# Fitting a minibinder to a rhodanese domain

How does a small protein hold a surface where oily rings, charged side chains and exposed backbone lie close together? Nonpolar groups benefit from being covered, while polar groups need partners to replace any water they lose. A site on a rhodanese domain-containing protein from Bacteroidota poses this problem to a helical minibinder of 86 residues.

Target sequence: MISTTFLSVKSQDNNSYDQLLQTYYKGTVELIKPAQLNHELETDSSIIILDTREKNEYKVSRLKNAIYAGYDNFNIKKFKNLPKDSKIVVYCSIGARSENIGEKLNSKGFNNVYNLYGGIFEWKNLGYPVYDSNSAETENVHVYSKEWGVWLEKGNKIYDK

Starting binder: LNIALMSAREFVEYLEKLMKKYPEQFQRLEEMYAEEKREDGKFTVHDFYLEHKEEFQELLNLIKSAGDEEGVVIFEALIERIKYPP

Folding the sequences together gives this model.
Amino acid sequence: MISTTFLSVKSQDNNSYDQLLQTYYKGTVELIKPAQLNHELETDSSIIILDTREKNEYKVSRLKNAIYAGYDNFNIKKFKNLPKDSKIVVYCSIGARSENIGEKLNSKGFNNVYNLYGGIFEWKNLGYPVYDSNSAETENVHVYSKEWGVWLEKGNKIYDK
Amino acid sequence: LNIALMSAREFVEYLEKLMKKYPEQFQRLEEMYAEEKREDGKFTVHDFYLEHKEEFQELLNLIKSAGDEEGVVIFEALIERIKYPP
Repeated sequence: MISTTFLSVKSQDNNSYDQLLQTYYKGTVELIKPAQLNHELETDSSIIILDTREKNEYKVSRLKNAIYAGYDNFNIKKFKNLPKDSKIVVYCSIGARSENIGEKLNSKGFNNVYNLYGGIFEWKNLGYPVYDSNSAETENVHVYSKEWGVWLEKGNKIYDK
Repeated sequence: LNIALMSAREFVEYLEKLMKKYPEQFQRLEEMYAEEKREDGKFTVHDFYLEHKEEFQELLNLIKSAGDEEGVVIFEALIERIKYPP
């Protein structure tokens, strides 16, 4: 019987996305689940949401009020004036890139940083809304690539510019 | 075979089918990953790929040489995920 635990994929289990995420996360940044973030956003307008994807991904759609932070061109100096105890939630497609950005924030003394568990994919898969550049709700989500798009179960998969 | 239209469940099923075709090769990769993961709990599958690119390429070449077109599509998709975790 073949097990593929190093690949984070098991045919016998309907939660294969969770298994995949466990092999990609280093575990260096605290996690926040989409349901918890959605709940907290109802009552806490001070939460800072950073989109750590590339600009073309952000342009397709993002979490409400998410600030473009980027990954390859992330500039920590843009956040130097934020209080170090600001609650910051970083996210990307699945949470792998944003874990690295959360590490950079932690290294600069930010002490209230969370990585969105499962990224925008899990957020959308759980039915939470995303918004386009005009702040209108959209079903479009950039899936990074056709291959990564298999993990987006709801919405319209976008993988071009 | 069209990855763009594939569900996660379908991908898992195709990957399992591929693993049954090349069981010794996949078992070797799994054993190597498991050893490093036991030694370092922060070790990721991306780290594993970076350290073992040649082993992944050898398996891809084997699948190609067998004329297994479906297997090539699935294994390349797996590698792409491991290479560029989003």

All structures and binding changes here are computed, with none measured at the bench. Each trial mutates the binder and is judged against the working design, the best one so far, which changes only when a mutation improves it.

## The first two helices and the loop beyond

Binder Lys37, in the second helix, only grazes target Gln22. How would K37F change the interaction? It is predicted to weaken it. The variant cannot be placed reliably on the target. So faint a contact does not explain the loss, though an oily ring may be poorly suited to a spot where lysine can mix with water.

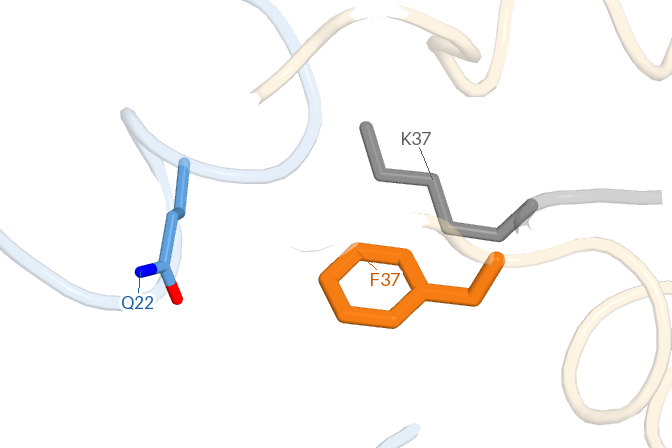
K37F beside target Gln22, with the old side chain gray, the new one orange and target residues blue. Only one of the repeated predictions is pictured each time, with dashes for its possible hydrogen bonds; the text counts only contacts that most of the models share.

Binder Ala8, in the first helix, rests against target Trp151. Is A8W a good idea or a bad one? Neither, really: predicted binding holds steady. The indole reaches target Leu20, Glu147, Val150 and Trp151, but the binder shifts. Its Arg81 gains a salt bridge to target Glu147 and its Leu5 backbone a hydrogen bond to target Lys146, while its Ile3, Ala4 and Val12 lose contacts. Gains and losses may cancel.

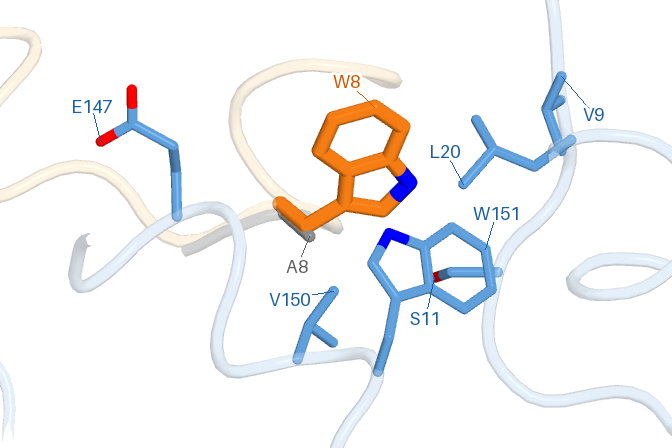
A8W, with the old binder laid onto the new pose, near target Leu20, Glu147, Val150 and Trp151.

Binder Tyr33, in the second helix, lies against target Thr5 and Phe6. Would Y33K compromise the binder's hold? Yes, the predicted hold loosens. No dependable bound arrangement emerges. A flexible, charged lysine is probably a poor substitute for a flat ring beside the target's phenylalanine.

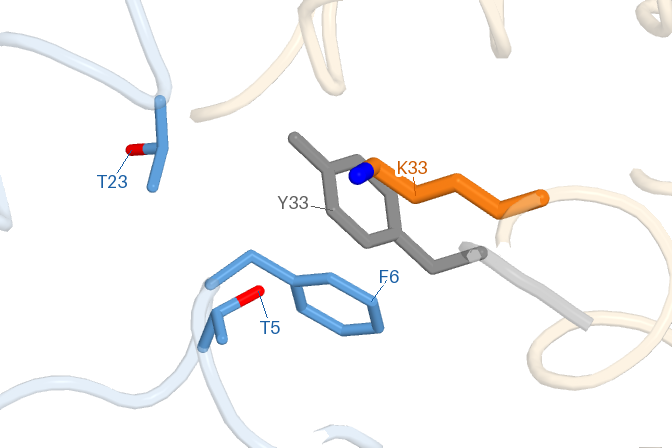
Y33K with target Thr5, Phe6 and Thr23.

In the loop after that helix, binder Lys42 leans on target Thr28. Is complex formation favored or disfavored by K42I? Disfavored, according to the prediction. The binder's placement becomes uncertain. Isoleucine is uncharged and branches close to the backbone, so it may suit this loop less well than lysine's long, pliable chain.

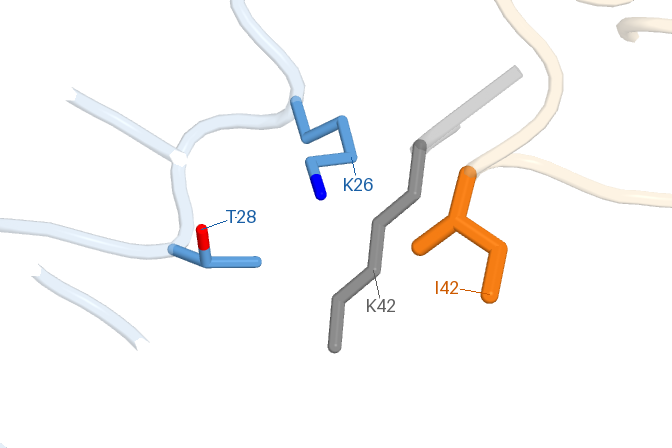
K42I, laid onto the earlier design's pose, with target Lys26 and Thr28.

Return to binder Tyr33 and its contacts with target Thr5 and Phe6. Is Y33M expected to keep, gain or lose binding? It is expected to lose binding, and the complex has no trustworthy geometry. Since methionine and lysine both fall short, nonpolar character alone seems insufficient here, and the ring's broad face may be what counts.

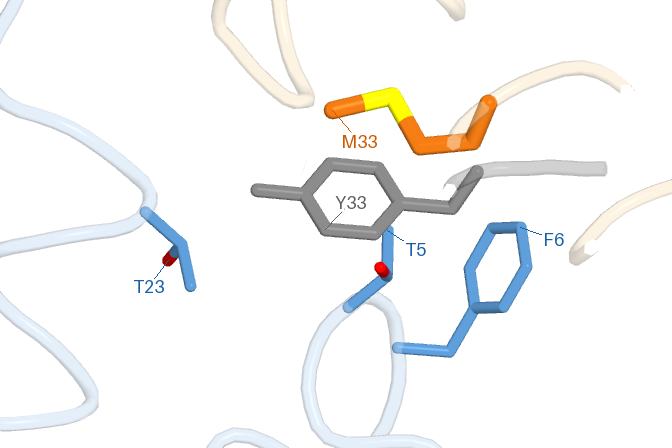
Y33M with target Thr5, Phe6 and Thr23.

Binder Phe43, in the loop before the third helix, makes no lasting contact with the target. How would F43A change the interaction? It would strengthen it, the prediction says, and F43A enters the working design. Alanine makes no lasting contact either. Elsewhere, binder Glu30 loses a hydrogen bond to target Thr5, and binder Pro85 parts from target Ala96. These changes do not explain the gain, but removing the ring might let the loop settle more comfortably.

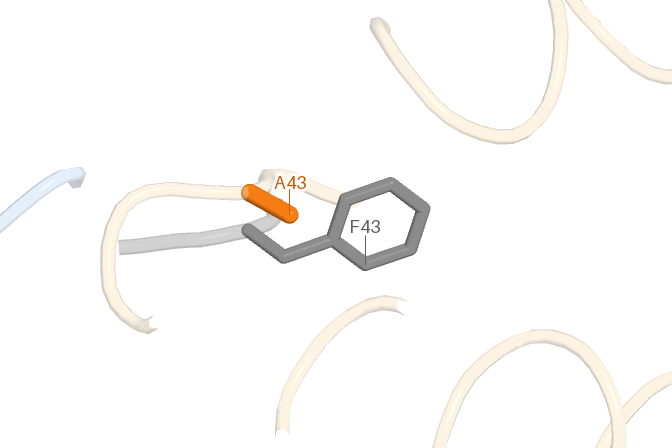
F43A, with no target residue near enough to draw.

## The amino-terminal loop and first helix

Binder Ile3, in the opening loop, nestles against target Lys146 and Glu147. Is I3E a good idea or a bad one? A bad one: predicted binding drops sharply, leaving no reliable picture of the complex. Glutamate could in principle pair with the lysine, but it also removes nonpolar surface and brings negative charge toward the target's glutamate, which may cost more.

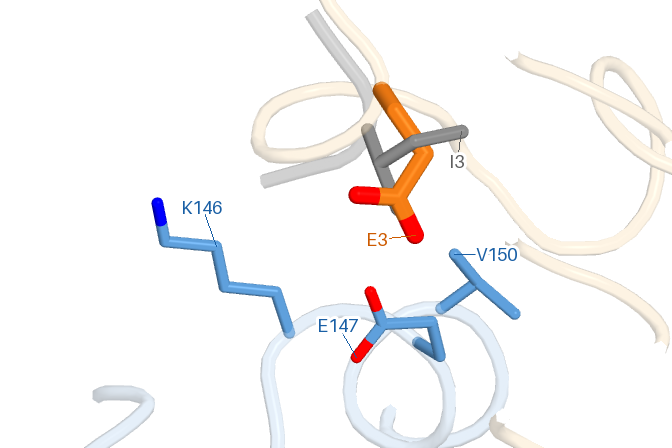
I3E, laid onto the earlier design's pose, with target Lys146, Glu147 and Val150.

Binder Glu16, in the first helix, just brushes target Val9 and Ser11. Would E16L compromise the hold? Yes, and the predicted loss is large. Where the variant sits is unclear, and those light contacts offer little explanation. Perhaps the glutamate's charge complements nearby target Lys10, which leucine cannot do.

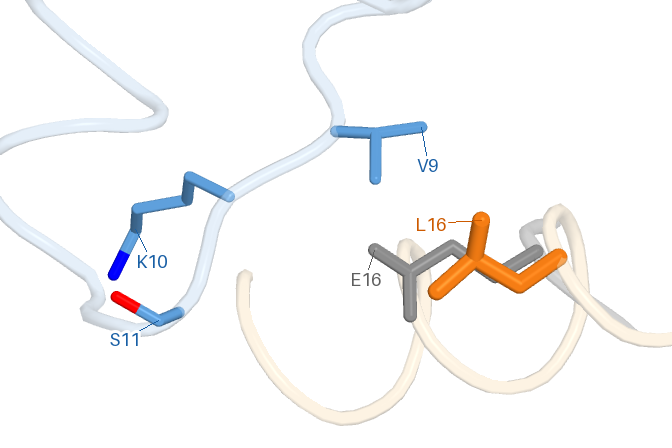
E16L with target Val9, Lys10 and Ser11.

Back in the opening loop, binder Ala4 touches target Lys146. Does A4G favor or disfavor complex formation? Neither, as modelled. Glycine only skims target Lys146, Lys157 and Tyr159, while binder Glu16 gains a contact with target Lys10. The alanine's methyl group appears dispensable.

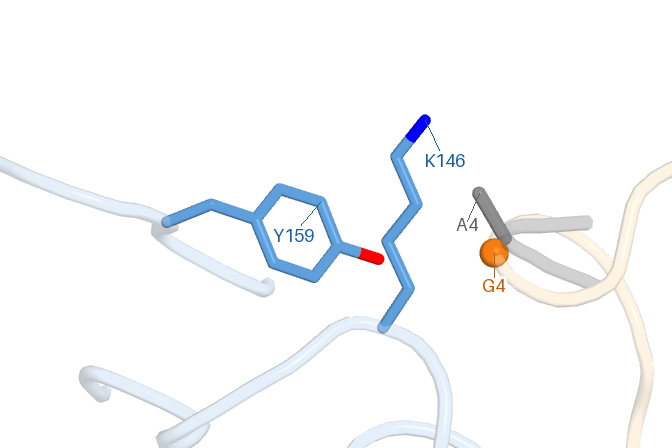
A4G with target Lys146 and Tyr159.

Binder Phe11, in the first helix, has no consistent partner on the target. Should we expect F11Y to keep, gain or lose binding? A large gain is predicted, and F11Y joins F43A in the working design. Tyrosine has no consistent partner either, but the interface adjusts. Binder Glu16 meets target Lys10, and binder Ala77 meets target Glu147. Binder Arg81 gains a hydrogen bond to the backbone of target Glu147 while losing its own backbone bond to target Tyr24. The added hydroxyl may therefore act indirectly, by altering how the helices sit.

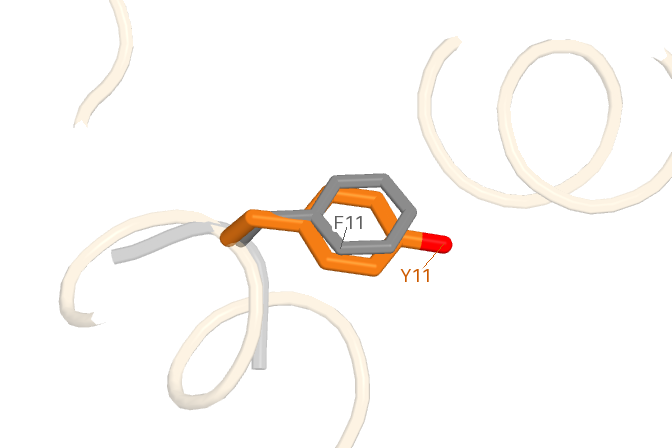
F11Y, with no target residue near enough to draw.

## Beside the target's aromatic side chains

Binder Tyr84, in the tail, rests on target Tyr144 and hydrogen-bonds through its backbone to target Trp148. How would Y84N change the interaction? It is predicted to make little difference. Asparagine preserves both contacts, although binder Ile3 loses touch with target Lys146. A backbone bond needs no ring, which may explain the tolerance.

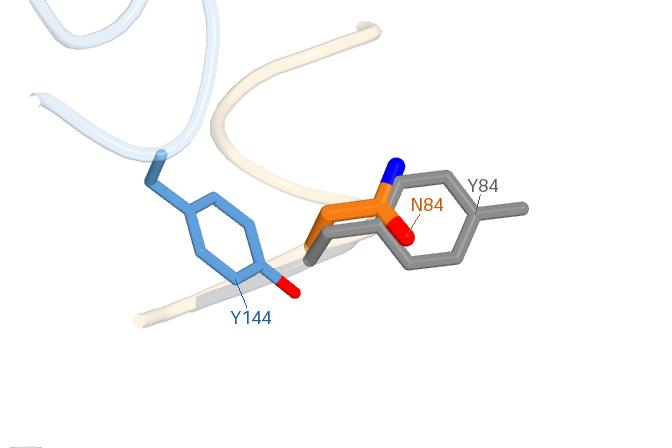
Y84N beside target Tyr144.

In the working design, binder Tyr33 now lies against target Phe6 and Thr23. Is Y33W a good idea or a bad one? Neither: computed binding stays about level. Tryptophan keeps both partners, and binder Tyr11 gains a contact with target Val150. Set beside the losses with lysine and methionine, this suggests that the position prefers an aromatic ring, with no reward for a larger one.

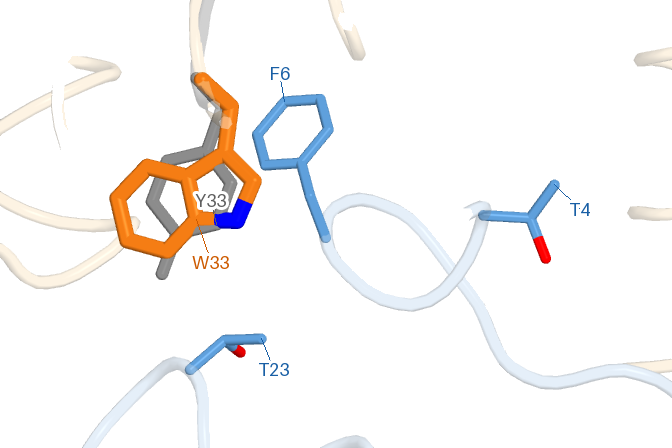
Y33W with target Thr4, Phe6 and Thr23.

Binder Arg81, in the fourth helix, lies along target Glu147 and Trp148. It hydrogen-bonds to the backbone of the former and, through its own backbone, to the latter. Would R81M compromise the hold? Unlikely: the hold is predicted to tighten, and R81M is carried forward.

Methionine gives up those bonds but still touches both residues, reaches target Trp151 and restores the backbone bond to target Tyr24. Binder Tyr11 also settles against target Val150 and Trp151. A flexible, uncharged chain plausibly fits among these tryptophans better than arginine, whose charge is costly to withdraw from water.

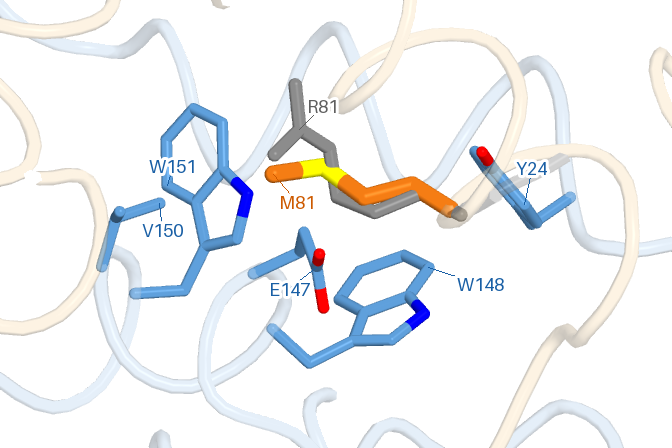
R81M with target Tyr24, Glu147, Trp148, Val150 and Trp151.

## The first and fourth helices and the chain ends

Binder Leu15, in the first helix, now makes only glancing contact with target Leu7. Is complex formation favored or disfavored by L15V? Neither, in the prediction. The shorter valine grazes the same residue, so leucine's extra reach seems to add little.

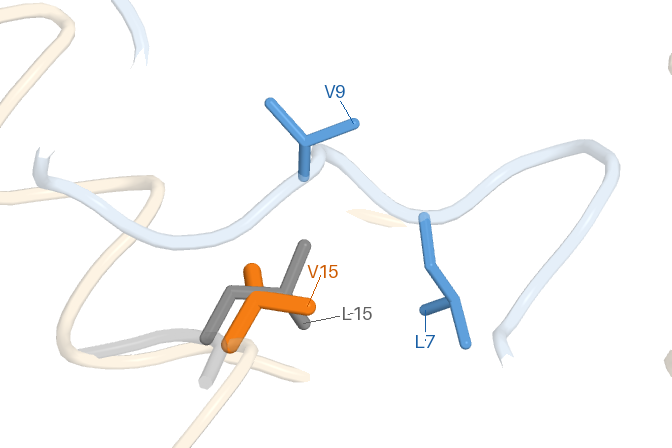
L15V with target Leu7 and Val9.

Binder Ala77, in the fourth helix, sits against target Glu147. Is A77Y likely to keep, gain or lose binding? It is predicted to keep it. The ring finds no partner beyond that glutamate. Binder Glu30 gains hydrogen bonds to the backbone of target Leu7 and Ser8, while binder Met6 and Met81 lose backbone bonds to target Lys157 and Tyr24, respectively. The exchange appears roughly even.

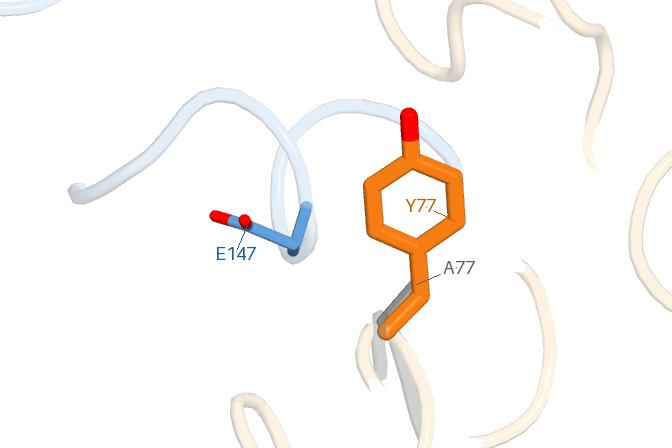
A77Y beside target Glu147.

With Met81 in the binder, its Tyr84 still touches target Tyr144 and makes a backbone bond to target Trp148. How would Y84N change the interaction in this setting? The modelled interaction hardly changes. Both contacts survive, and binder Glu13 meets target Ser11. This again suggests that the tail's path matters more here than the ring.

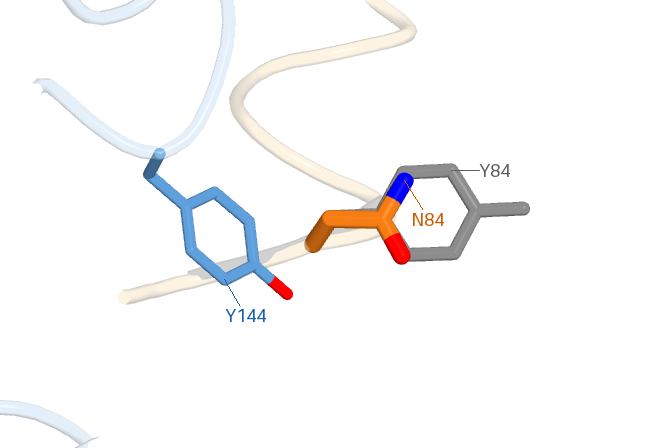
Y84N with target Tyr144.

Binder Ala4, in the opening loop, now rests against target Tyr159. Is A4D a good idea or a bad one? Neither, really: expected binding is about the same. Aspartate hydrogen-bonds to that tyrosine and touches target Lys146. Binder Glu13 reaches target Ser11, but binder Ile3 parts from target Glu147. The new hydrogen bond may merely replace one with water.

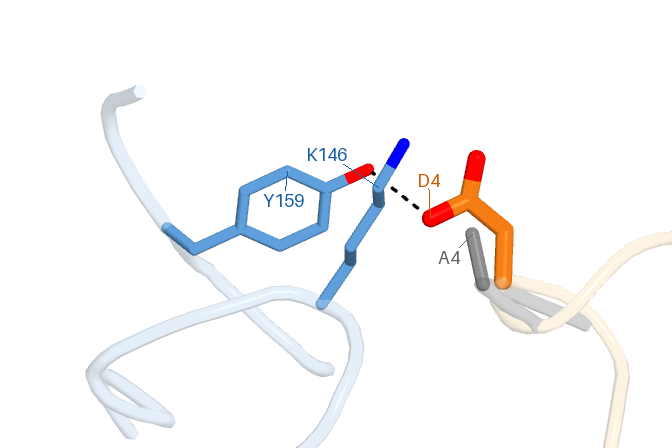
A4D with target Lys146 and Tyr159.

Binder Ile82, in the fourth helix, hydrogen-bonds through its backbone to target Tyr24. Would I82M compromise the hold? Unlikely: the predicted hold stays much the same. The bond persists, and binder Glu30 adds one to the backbone of target Phe6. Either side chain can presumably support a contact made by the main chain.

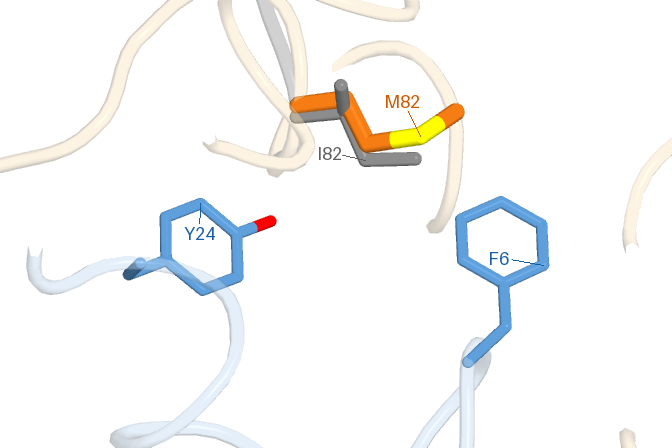
I82M with target Phe6 and Tyr24.

## The interface as a whole

The best design carries F11Y/F43A/R81M. It is predicted to bind far better than the starting binder, and its interface is modelled with confidence.

Final binder: LNIALMSAREYVEYLEKLMKKYPEQFQRLEEMYAEEKREDGKATVHDFYLEHKEEFQELLNLIKSAGDEEGVVIFEALIEMIKYPP

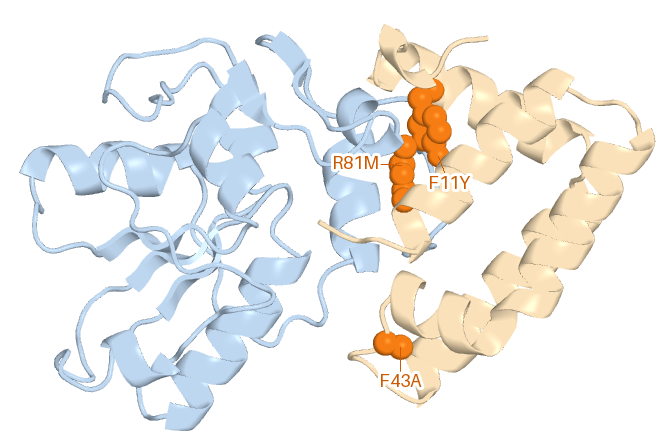
The final complex, with the target pale blue, the binder pale orange and side chains that differ from the start as orange spheres.

What does this target want from a binder? The predictions favor nonpolar cover for target Phe6 and Leu7, supplied by binder Phe26, Leu29, Tyr33, Val45, Phe48, Phe56 and Leu78, with an aromatic ring at position 33. Around target Trp148, Val150 and Trp151, they favor methionine over arginine at binder position 81, tyrosine over phenylalanine at 11, and nonpolar isoleucine over glutamate at 3.

Backbone hydrogen bonds from binder Met6, Ala8, Val45, Met81, Ile82, Tyr84 and Pro86 also support the modelled interface, with the terminal proline tucked against target Ser93, Ile94, Tyr144 and Trp148. Away from direct contact, small alanine is preferred to phenylalanine at binder position 43.

The predictions argue against putting a negative charge at binder position 3, removing the ring at 33, or trading the charged Glu16, Lys37 and Lys42 for the oily residues tried. Binder positions 4, 8, 15, 77, 82 and 84 tolerate the tested mutations without a clear gain, so extra contacts alone are no reason to expect tighter binding.